An aspartate sits in a loop beside a stretch of strands rich in proline, isoleucine and leucine, offering a negative charge next to a largely nonpolar surface. This site belongs to a gamma-glutamylcyclotransferase family protein from Streptomyces, the target of an 83-residue minibinder. All structures here were modeled, and every effect on binding is an estimate that no experiment has checked.

Target sequence: MDRSSGYGVGPSAEPVGSARGDTTMSNLPVFVYGTLRPGQCNHDDYLAGRYRQAVPAIAPGHVMYAQDVPIVSDGDSSVTGDLIFLRSEVYDDTLRRLDRLEGTADSGGPGLYCRVIRAVLTVRSDGGGVDAWIYHATPATQQRFHGAPRVLSGDWLAHSPRGHGPCTNKR

Starting binder: MPKELQIAALRYLIEKIERGDRKNNAREVAGYPVYPLPGFVVVADDSADPDDEELQEFAREVGATEVLTYSQAKAKVEELAAQ

Computed backbone of the complex, before any changes:
């Protein structure tokens, strides 16, 4: 028998300088960058009363294309938005409603966008970022819009006219 | 843009550059890798001239008011944090 009793496995990953000491990693916040942002036309119908906090945020490594609605994909820029920390009691329901609004394939929609996990930056970031849900162009959608006009600032509110009136099922 | 979000974005880029993270490649302007952020354009090459005409034009296009080299970005974080 090989008695390698000297195998020193340290404690969990916390001693390796991980900043992940928090307790609720399973309920990710949602990064919103268009009609769902505070003050925009879909916010009240889909998010009002469903979150405990909304803070300004940046999604690095993303590009925004200018269409009737913003289209966001992976890219060499940054996207400005808000990070929405959903209340746990309505977390699953709210995500299902958002998936329908965004038309994801899993919700039975056209599947032009999918909900993915990306790191975003907030005023409370420690330099690492916060994992968040983001509604992201699928690869097919990204390819379709590759040459489309870009919102160079990455800020839909600075690009689009001030929102007014109700959203007519626009995303 | 809130000052604190600018600090967070600058720290993110500084750490990314320091660890050699090449994911989501920087855009190239005037022959340099650049990262647009709210309020700033960061050039990851200290040999770049922040007053270069192409860099300044790009900054205006993205709504930034300053172009910073890597070393200047580190100094900007300290300046903003001291306010």
């Amino acid at each position: 028998m090989d008695r390698s009793s000297g195998y020193g496995v340290g404690p969990s990953a916390e001693p390796v300088g991980s900043a992940r000491g928090d307790t609720t990693m399973s309920n990710l916040p949602v990064f919103v960058y268009g009609t769902l942002r505070p003050g925009q036309c879909n916010h009240d119908d889909y998010l009002a009363g469903r979150y405990r906090q909304a803070v300004p945020a940046i999604a690095p490594g993303h590009v925004m294309y200018a269409q009737d609605v913003p289209i966001v994909s992976d890219g060499d820029s940054s996207v400005t938005g808000d990070l929405i920390f959903l209340r746990s009691e309505v977390y699953d329901d709210t995500l299902r409603r958002l998936d329908r609004l965004e038309g994801t394939a899993d919700s039975g929609g056209p599947g032009l966008y999918c909900r993915v996990i990306r790191a975003v930056l907030t005023v409370r970031s420690d330099g690492g970022g916060v994992d968040a849900w983001i509604y992201h162009a699928t690869p097919a959608t990204q390819q379709r819009f590759h040459g489309a006009p870009r919102v160079l600032s990455g800020d839909w509110l600075a690009h689009s006219p001030r929102g007014h009136g109700p959203c007519t099922n626009k995303r | 843009m809130p000052k604190e979000l600018q600090i967070a974005a600058l720290r993110y880029l500084i750490e990314k550059i320091e660890r050699g993270d090449r994911k989501n490649n920087a855009r190239e302007v005037a022959g340099y890798p650049v990262y647009p952020l709210p309020g700033f354009v960061v050039v990851a090459d200290d040999s770049a001239d922040p007053d270069d005409e192409e860099l300044q034009e790009f900054a205006r296009e993205v709504g930034a008011t300053e172009v910073l080299t890597y070393s200047q970005a580190k100094a900007k974080v300290e300046e903003l944090a001291a306010q």

In the starting model, binder Pro2 lay against target Pro56. Along the binder's first helix, Glu4 met target Val123, Leu5 nestled among target Pro56, Ala57, Ile58 and Thr122, and Tyr12 covered target Pro60 and Leu121. Farther along the binder, Pro38 rested on target Ile58 and Val62 on target Leu152. Each mutant carried one or more replacements in the binder and was compared with the parent sequence, the best design up to that point.

The first mutant changed Pro2 to Tyr and Ala8 to Ser, and the predicted effect was negative. Pro2 had rested on target Pro56, while Ala8 had only grazed target Leu121, Thr122 and Ser125. The mutant could not be placed reliably on the target, so its contacts are unknown. A bulky ring in the opening loop or a weaker helix former at position 8 might have been responsible.

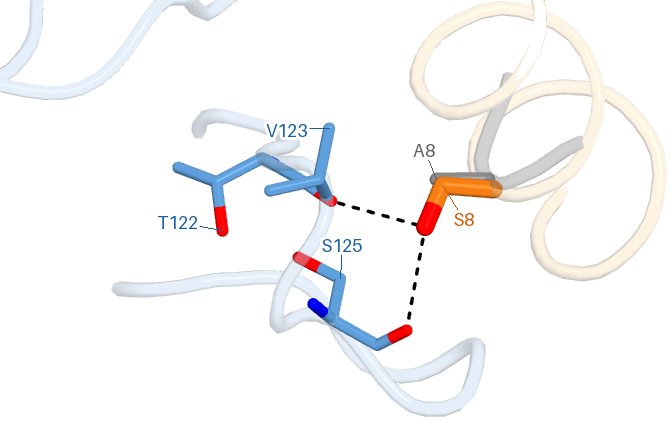
Ala8 to Ser near target Thr122, Val123 and Ser125, with the old side chain in gray, the new one in orange and target residues in blue. Dashes in these pictures mark polar contacts in a single prediction; the description keeps to bonds found in a majority of the models.

Ile17 to Val, paired with Val77 to Ala, underperformed in silico. Neither residue, in the first and third helices respectively, had kept a contact with the target, yet the binder's placement became uncertain. Both replacements remove nonpolar bulk, which may have loosened the binder's own fold.

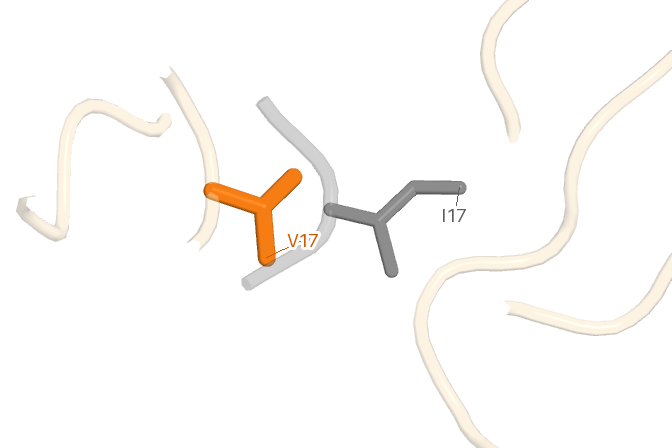
Ile17 to Val, with no target residue close enough to be drawn.

Combining Glu4 to Phe, Glu15 to Met, Ala26 to Thr and Glu61 to Val was computed to be unfavorable. Glu4 had leaned on target Val123, and the other three had brushed target Gly127, Asp76 and Leu152, respectively. Exchanging three acids for nonpolar side chains might seem to suit such a surface, but no dependable binding mode emerged.

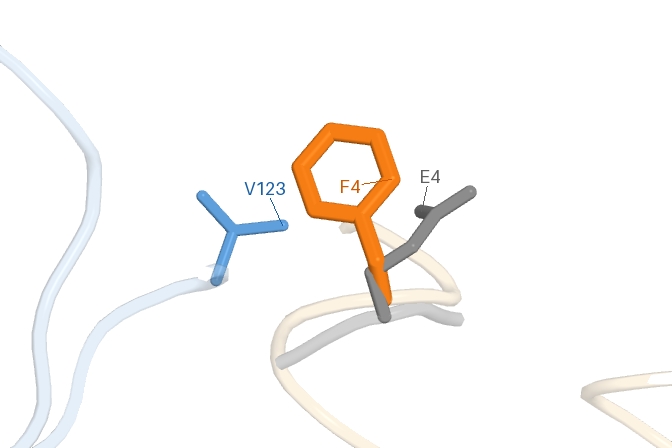
Glu4 to Phe beside target Val123.

With Leu5 to Ile and Asn24 to Tyr, the binder was predicted to bind more weakly, and its position was poorly defined. Loop residue Asn24 had made no lasting contact, whereas Leu5 had filled the patch around target Pro56 and Ile58. Isoleucine branches closer to the backbone than leucine and may fit there less well, though the tyrosine could also have contributed.

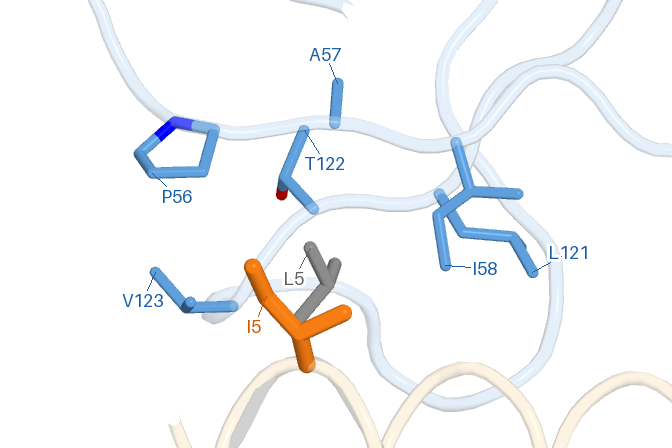
Leu5 to Ile, overlaid on the parent's pose, near target Pro56, Ala57, Ile58 and Thr122.

Leu5 to Gly, Tyr12 to Leu, Asn24 to Met and Val62 to Phe together were predicted to destabilize the complex severely. The model no longer settled on an arrangement. Glycine removed the side chain facing target Pro56 and Ile58, leucine took away the ring over target Pro60, and phenylalanine added bulk beside target Leu152, so there were several plausible causes.

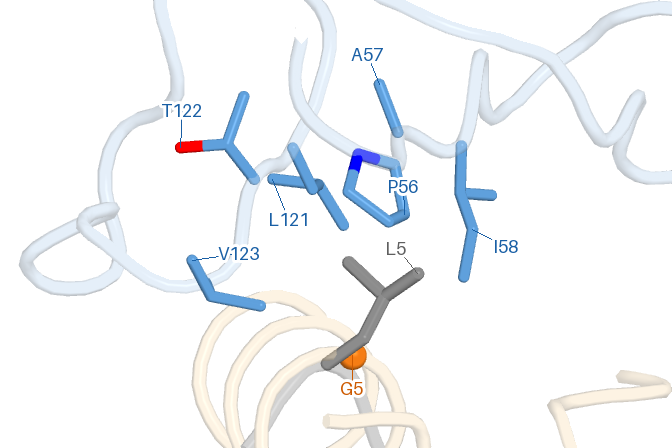
Leu5 to Gly, overlaid on the parent's pose, near target Pro56, Ala57, Ile58 and Thr122.

For Tyr12 to Phe, Asn25 to Pro, Arg27 to Ala and Glu57 to Asp, the predicted effect was negative, with no trustworthy placement. Phenylalanine kept the ring that had covered target Pro60 and Leu121 but lacked its hydroxyl. Asn25 and Arg27 had only skimmed target Asp76 and Leu152, and Glu57 had no regular partner, leaving the cause unresolved.

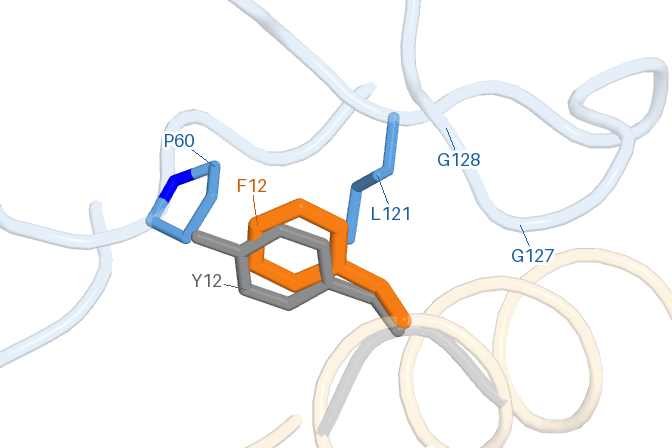
Tyr12 to Phe, overlaid on the parent's pose, near target Pro60 and Leu121.

Glu15 to Lys, on its own, was predicted to bind more tightly. The glutamate in the first helix had just reached target Gly127, whereas the lysine lay against it. That target loop also carries Asp126, so exchanging a negative charge for a positive one probably made the approach easier. This mutant became the parent sequence.

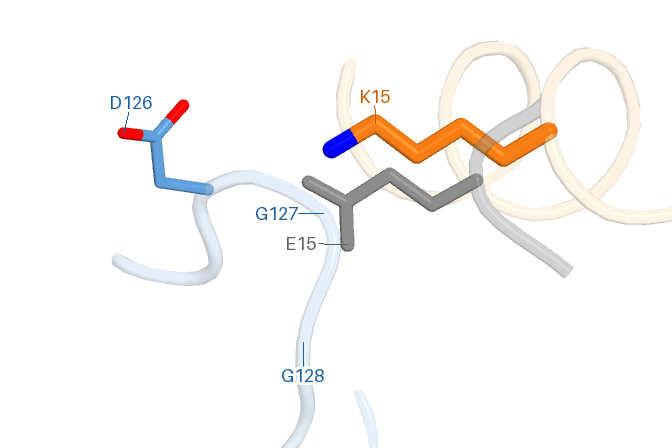
Glu15 to Lys beside target Asp126, Gly127 and Gly128.

Asn25 to Gly with Ala26 to Gln left predicted binding essentially unchanged. In the new parent, Ala26 formed a backbone-to-backbone hydrogen bond with target Asp76. Gln26 made only glancing contact there, as did position 25 before and after. The bond thus appeared dispensable in this setting, and the parent was retained.

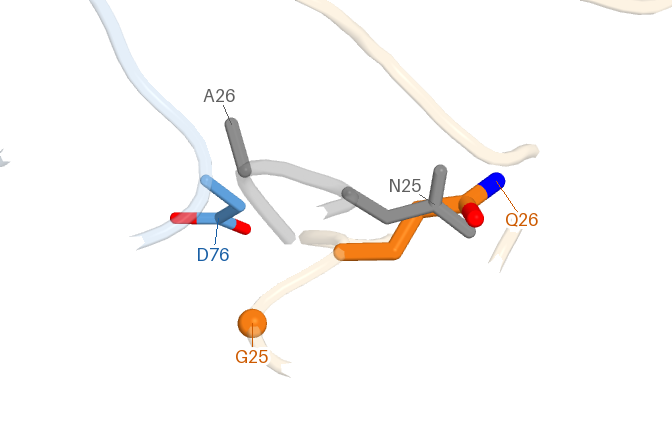
Ala26 to Gln and Asn25 to Gly near target Asp76, with the old binder overlaid on the new pose.

The single replacement of Met1 to Gln was computed to be unfavorable. At the tip of the chain, methionine had lightly touched target Thr80, and glutamine brushed target Val123 instead. Such faint contacts explain little, although a nonpolar side chain may suit this end of the site better.

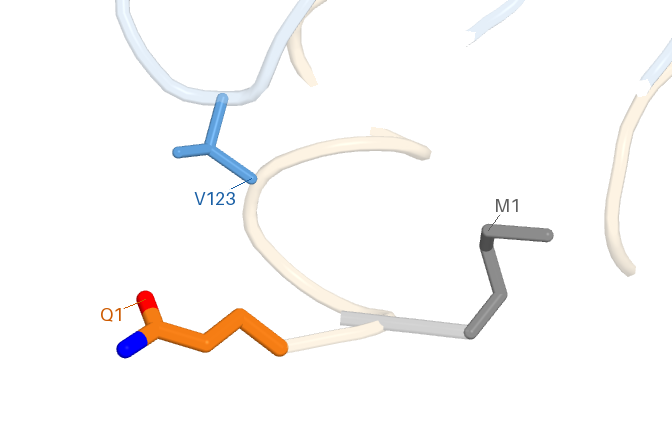
Met1 to Gln near target Val123, with the old binder overlaid on the new pose.

A mutant with Glu4 to Ala and Tyr12 to Phe underperformed by a wide margin in silico and could not be positioned with confidence. Alanine shortened the side chain that had lain on target Val123, while phenylalanine removed the hydroxyl from the ring over target Pro60 and Leu121. Either loss, or both, may have unseated the first helix.

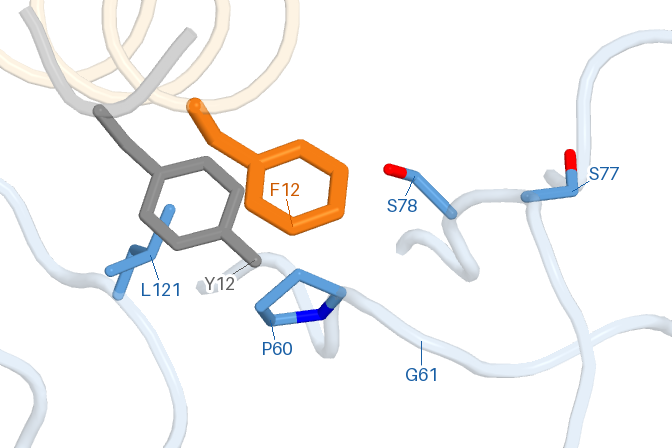
Tyr12 to Phe among target Pro60, Gly61, Ser77, Ser78 and Leu121.

Arg11 to Pro, Tyr12 to Phe, Lys15 to Leu and Ala26 to Ser had a strongly negative predicted effect, leaving the binding mode unresolved. Arg11 had grazed target Asp126 and Lys15 had lain on target Gly127, so this mutant withdrew both positive charges from that acidic loop. Proline, which cannot donate a backbone hydrogen bond, may also have distorted the helix right beside position 12.

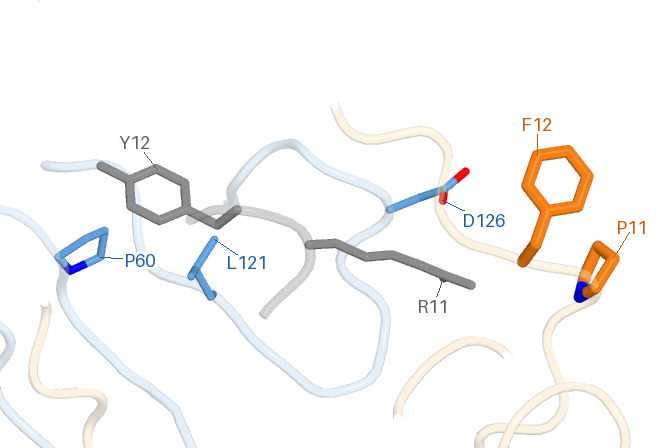
Tyr12 to Phe and Arg11 to Pro, overlaid on the parent's pose, near target Pro60, Leu121 and Asp126.

Changing only Pro2 to Ala was predicted to weaken binding. The alanine lost proline's contact with target Pro56. Binder Met1 settled onto target Thr80 and Lys15 gained a hydrogen bond to the backbone of target Asp126, but these did not compensate. Proline's ring probably supplied both a nonpolar surface and useful stiffness at the start of the chain.

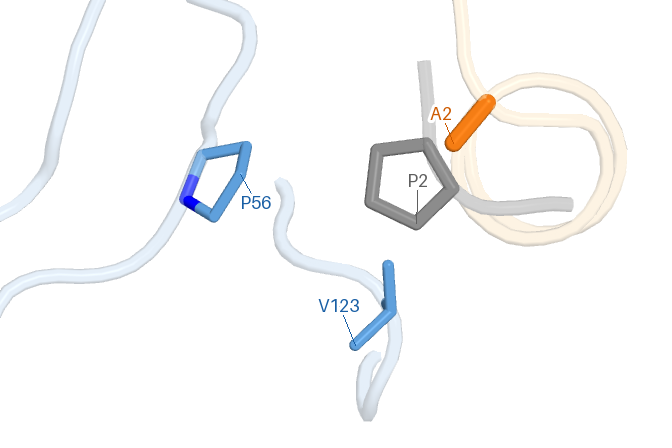
Pro2 to Ala near target Pro56 and Val123.

Met1 to Lys, Asn24 to Gln, Asn25 to Gln and Phe58 to Tyr jointly underperformed in silico. In this parent, Asn24 fitted against target Gly61, Gly75 and Asp76, a contact the longer glutamine failed to keep. Position 1 drifted from target Thr80 toward Val123, position 58 lost its slight touch on target Leu152, and position 25 still skimmed target Asp76. The loss at position 24 was the most visible, but was not tested alone.

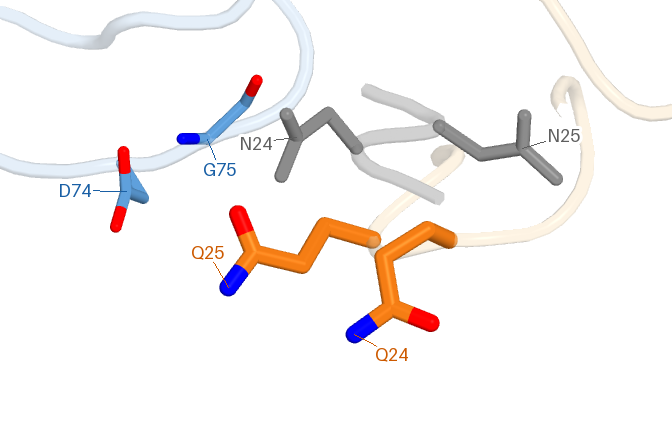
Asn24 to Gln and Asn25 to Gln near target Asp74 and Gly75, with the old binder overlaid on the new pose.

Leu37 to Ala with Phe58 to His was computed to be favorable. Position 37, in the second strand, had no persistent target contact in either form. In the second helix, Phe58 had grazed target Leu152, and His58 grazed target Asp76 instead. A polar ring may suit that acidic neighbor, but the contacts were too slight to account for the gain. Both replacements entered the parent sequence.

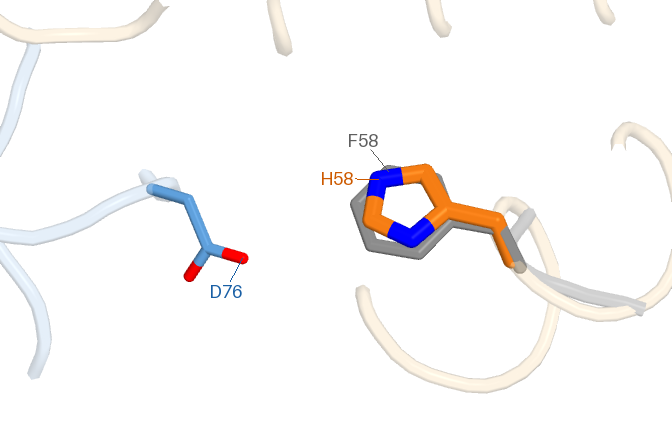
Phe58 to His near target Asp76, with the old binder overlaid on the new pose.

Arg27 to Trp and Glu61 to His were together predicted to destabilize the complex. By now Arg27, in the first strand, lay against target Asp76 and formed a salt bridge with it. Tryptophan kept the contact but could not pair with the charge, while position 61 remained at the fringe of target Leu152. Losing the salt bridge is the likeliest explanation.

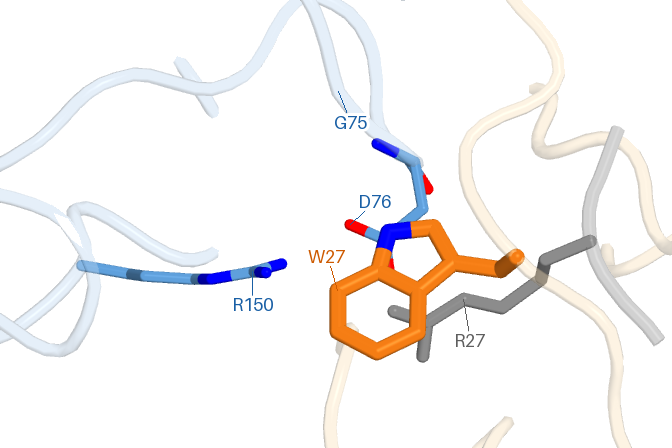
Arg27 to Trp near target Gly75, Asp76 and Arg150.

The set of Ala9 to Pro, Asn25 to Trp, Arg60 to His and Val62 to Tyr was predicted to bind far more weakly, with no credible docked arrangement. All four original residues had touched the target only lightly, Ala9 at Ile58 and Leu121, Asn25 at Pro60 and Gly61, and the other two around Leu152. A proline within the first helix could have bent it, and the large aromatic rings may have lacked room.

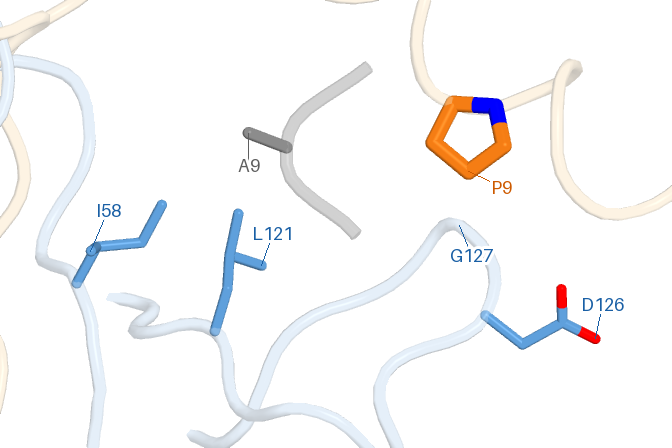
Ala9 to Pro, overlaid on the parent's pose, near target Ile58 and Leu121.

Leu5 to Tyr plus Arg27 to Gln was computed to be highly unfavorable, and the binder's location became uncertain. Tyrosine may have been too large for leucine's place among target Pro56, Thr122 and Val123, and neutral glutamine could not reproduce the salt bridge to target Asp76. Two separate parts of the interface were altered at once.

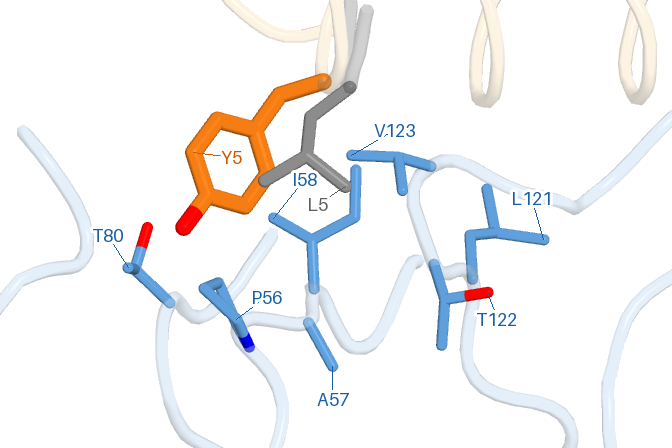
Leu5 to Tyr, overlaid on the parent's pose, near target Pro56, Thr122 and Val123.

Pro33 to Val, Pro36 to Ala, Pro38 to Ala and Thr65 to Asp together outperformed the parent by a large margin in silico. Pro36 had pressed on target Asp76 and Ser77, which Ala36 only brushed. Pro38 had rested on target Ile58, whereas Ala38 formed a backbone hydrogen bond to target Ser78, and binder Val62 gained one to target Ser77. Positions 33 and 65 stayed without regular target contacts. Removing prolines frees backbone amides and may have let the second strand and its adjoining loop settle better, though no single replacement can take the credit. All four were kept.

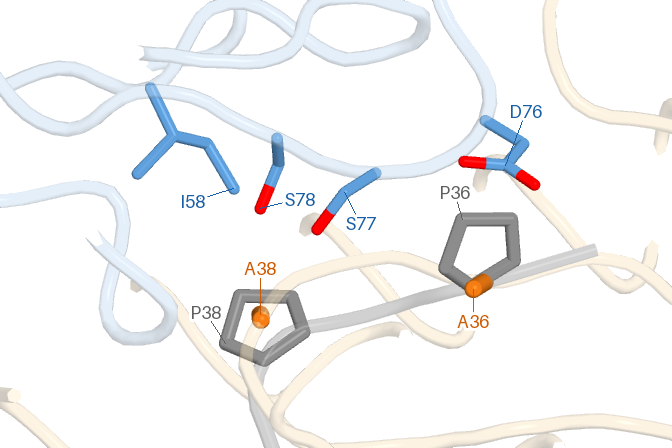
Pro36 to Ala and Pro38 to Ala near target Ile58, Asp76, Ser77 and Ser78.

That mutant was the best design overall, with a confidently modeled interface and much tighter predicted binding than the starting binder. It carried Glu15 to Lys, Pro33 to Val, Pro36 to Ala, Leu37 to Ala, Pro38 to Ala, Phe58 to His and Thr65 to Asp.

Final binder: MPKELQIAALRYLIKKIERGDRKNNAREVAGYVVYAAAGFVVVADDSADPDDEELQEHAREVGADEVLTYSQAKAKVEELAAQ

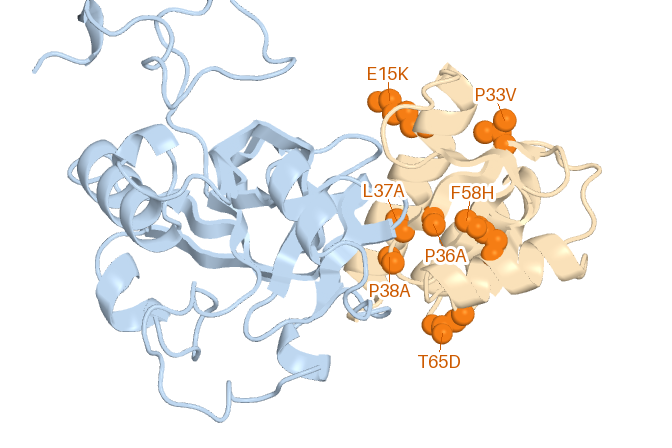
The final complex, with the target in pale blue, the binder in pale orange and side chains that differ from the start as orange spheres.

The predictions favor an intact first helix laid across the target's nonpolar patch, with Leu5 against target Pro56, Ala57, Thr122 and Val123, Glu4 on target Val123, and Tyr12 over target Pro60 and Leu121. Every replacement at those three positions fared worse, although always alongside other changes. Single replacements support keeping Met1, which ended up on target Ile58, and Pro2.

Around that patch, the models favor positive side chains facing the target's acidic loops: Lys15 at target Gly127, Arg11 paired with target Asp126, and Arg27 paired with target Asp76. They also favor a second strand and adjoining loop with fewer prolines, in a design where the backbones of Ala38 and Val62 bond to target Ser78 and Ser77. The changes to avoid, on the same computed evidence, are proline within the first helix, a different size or shape at position 5, loss of the tyrosine at position 12, and neutral side chains in place of those positive charges.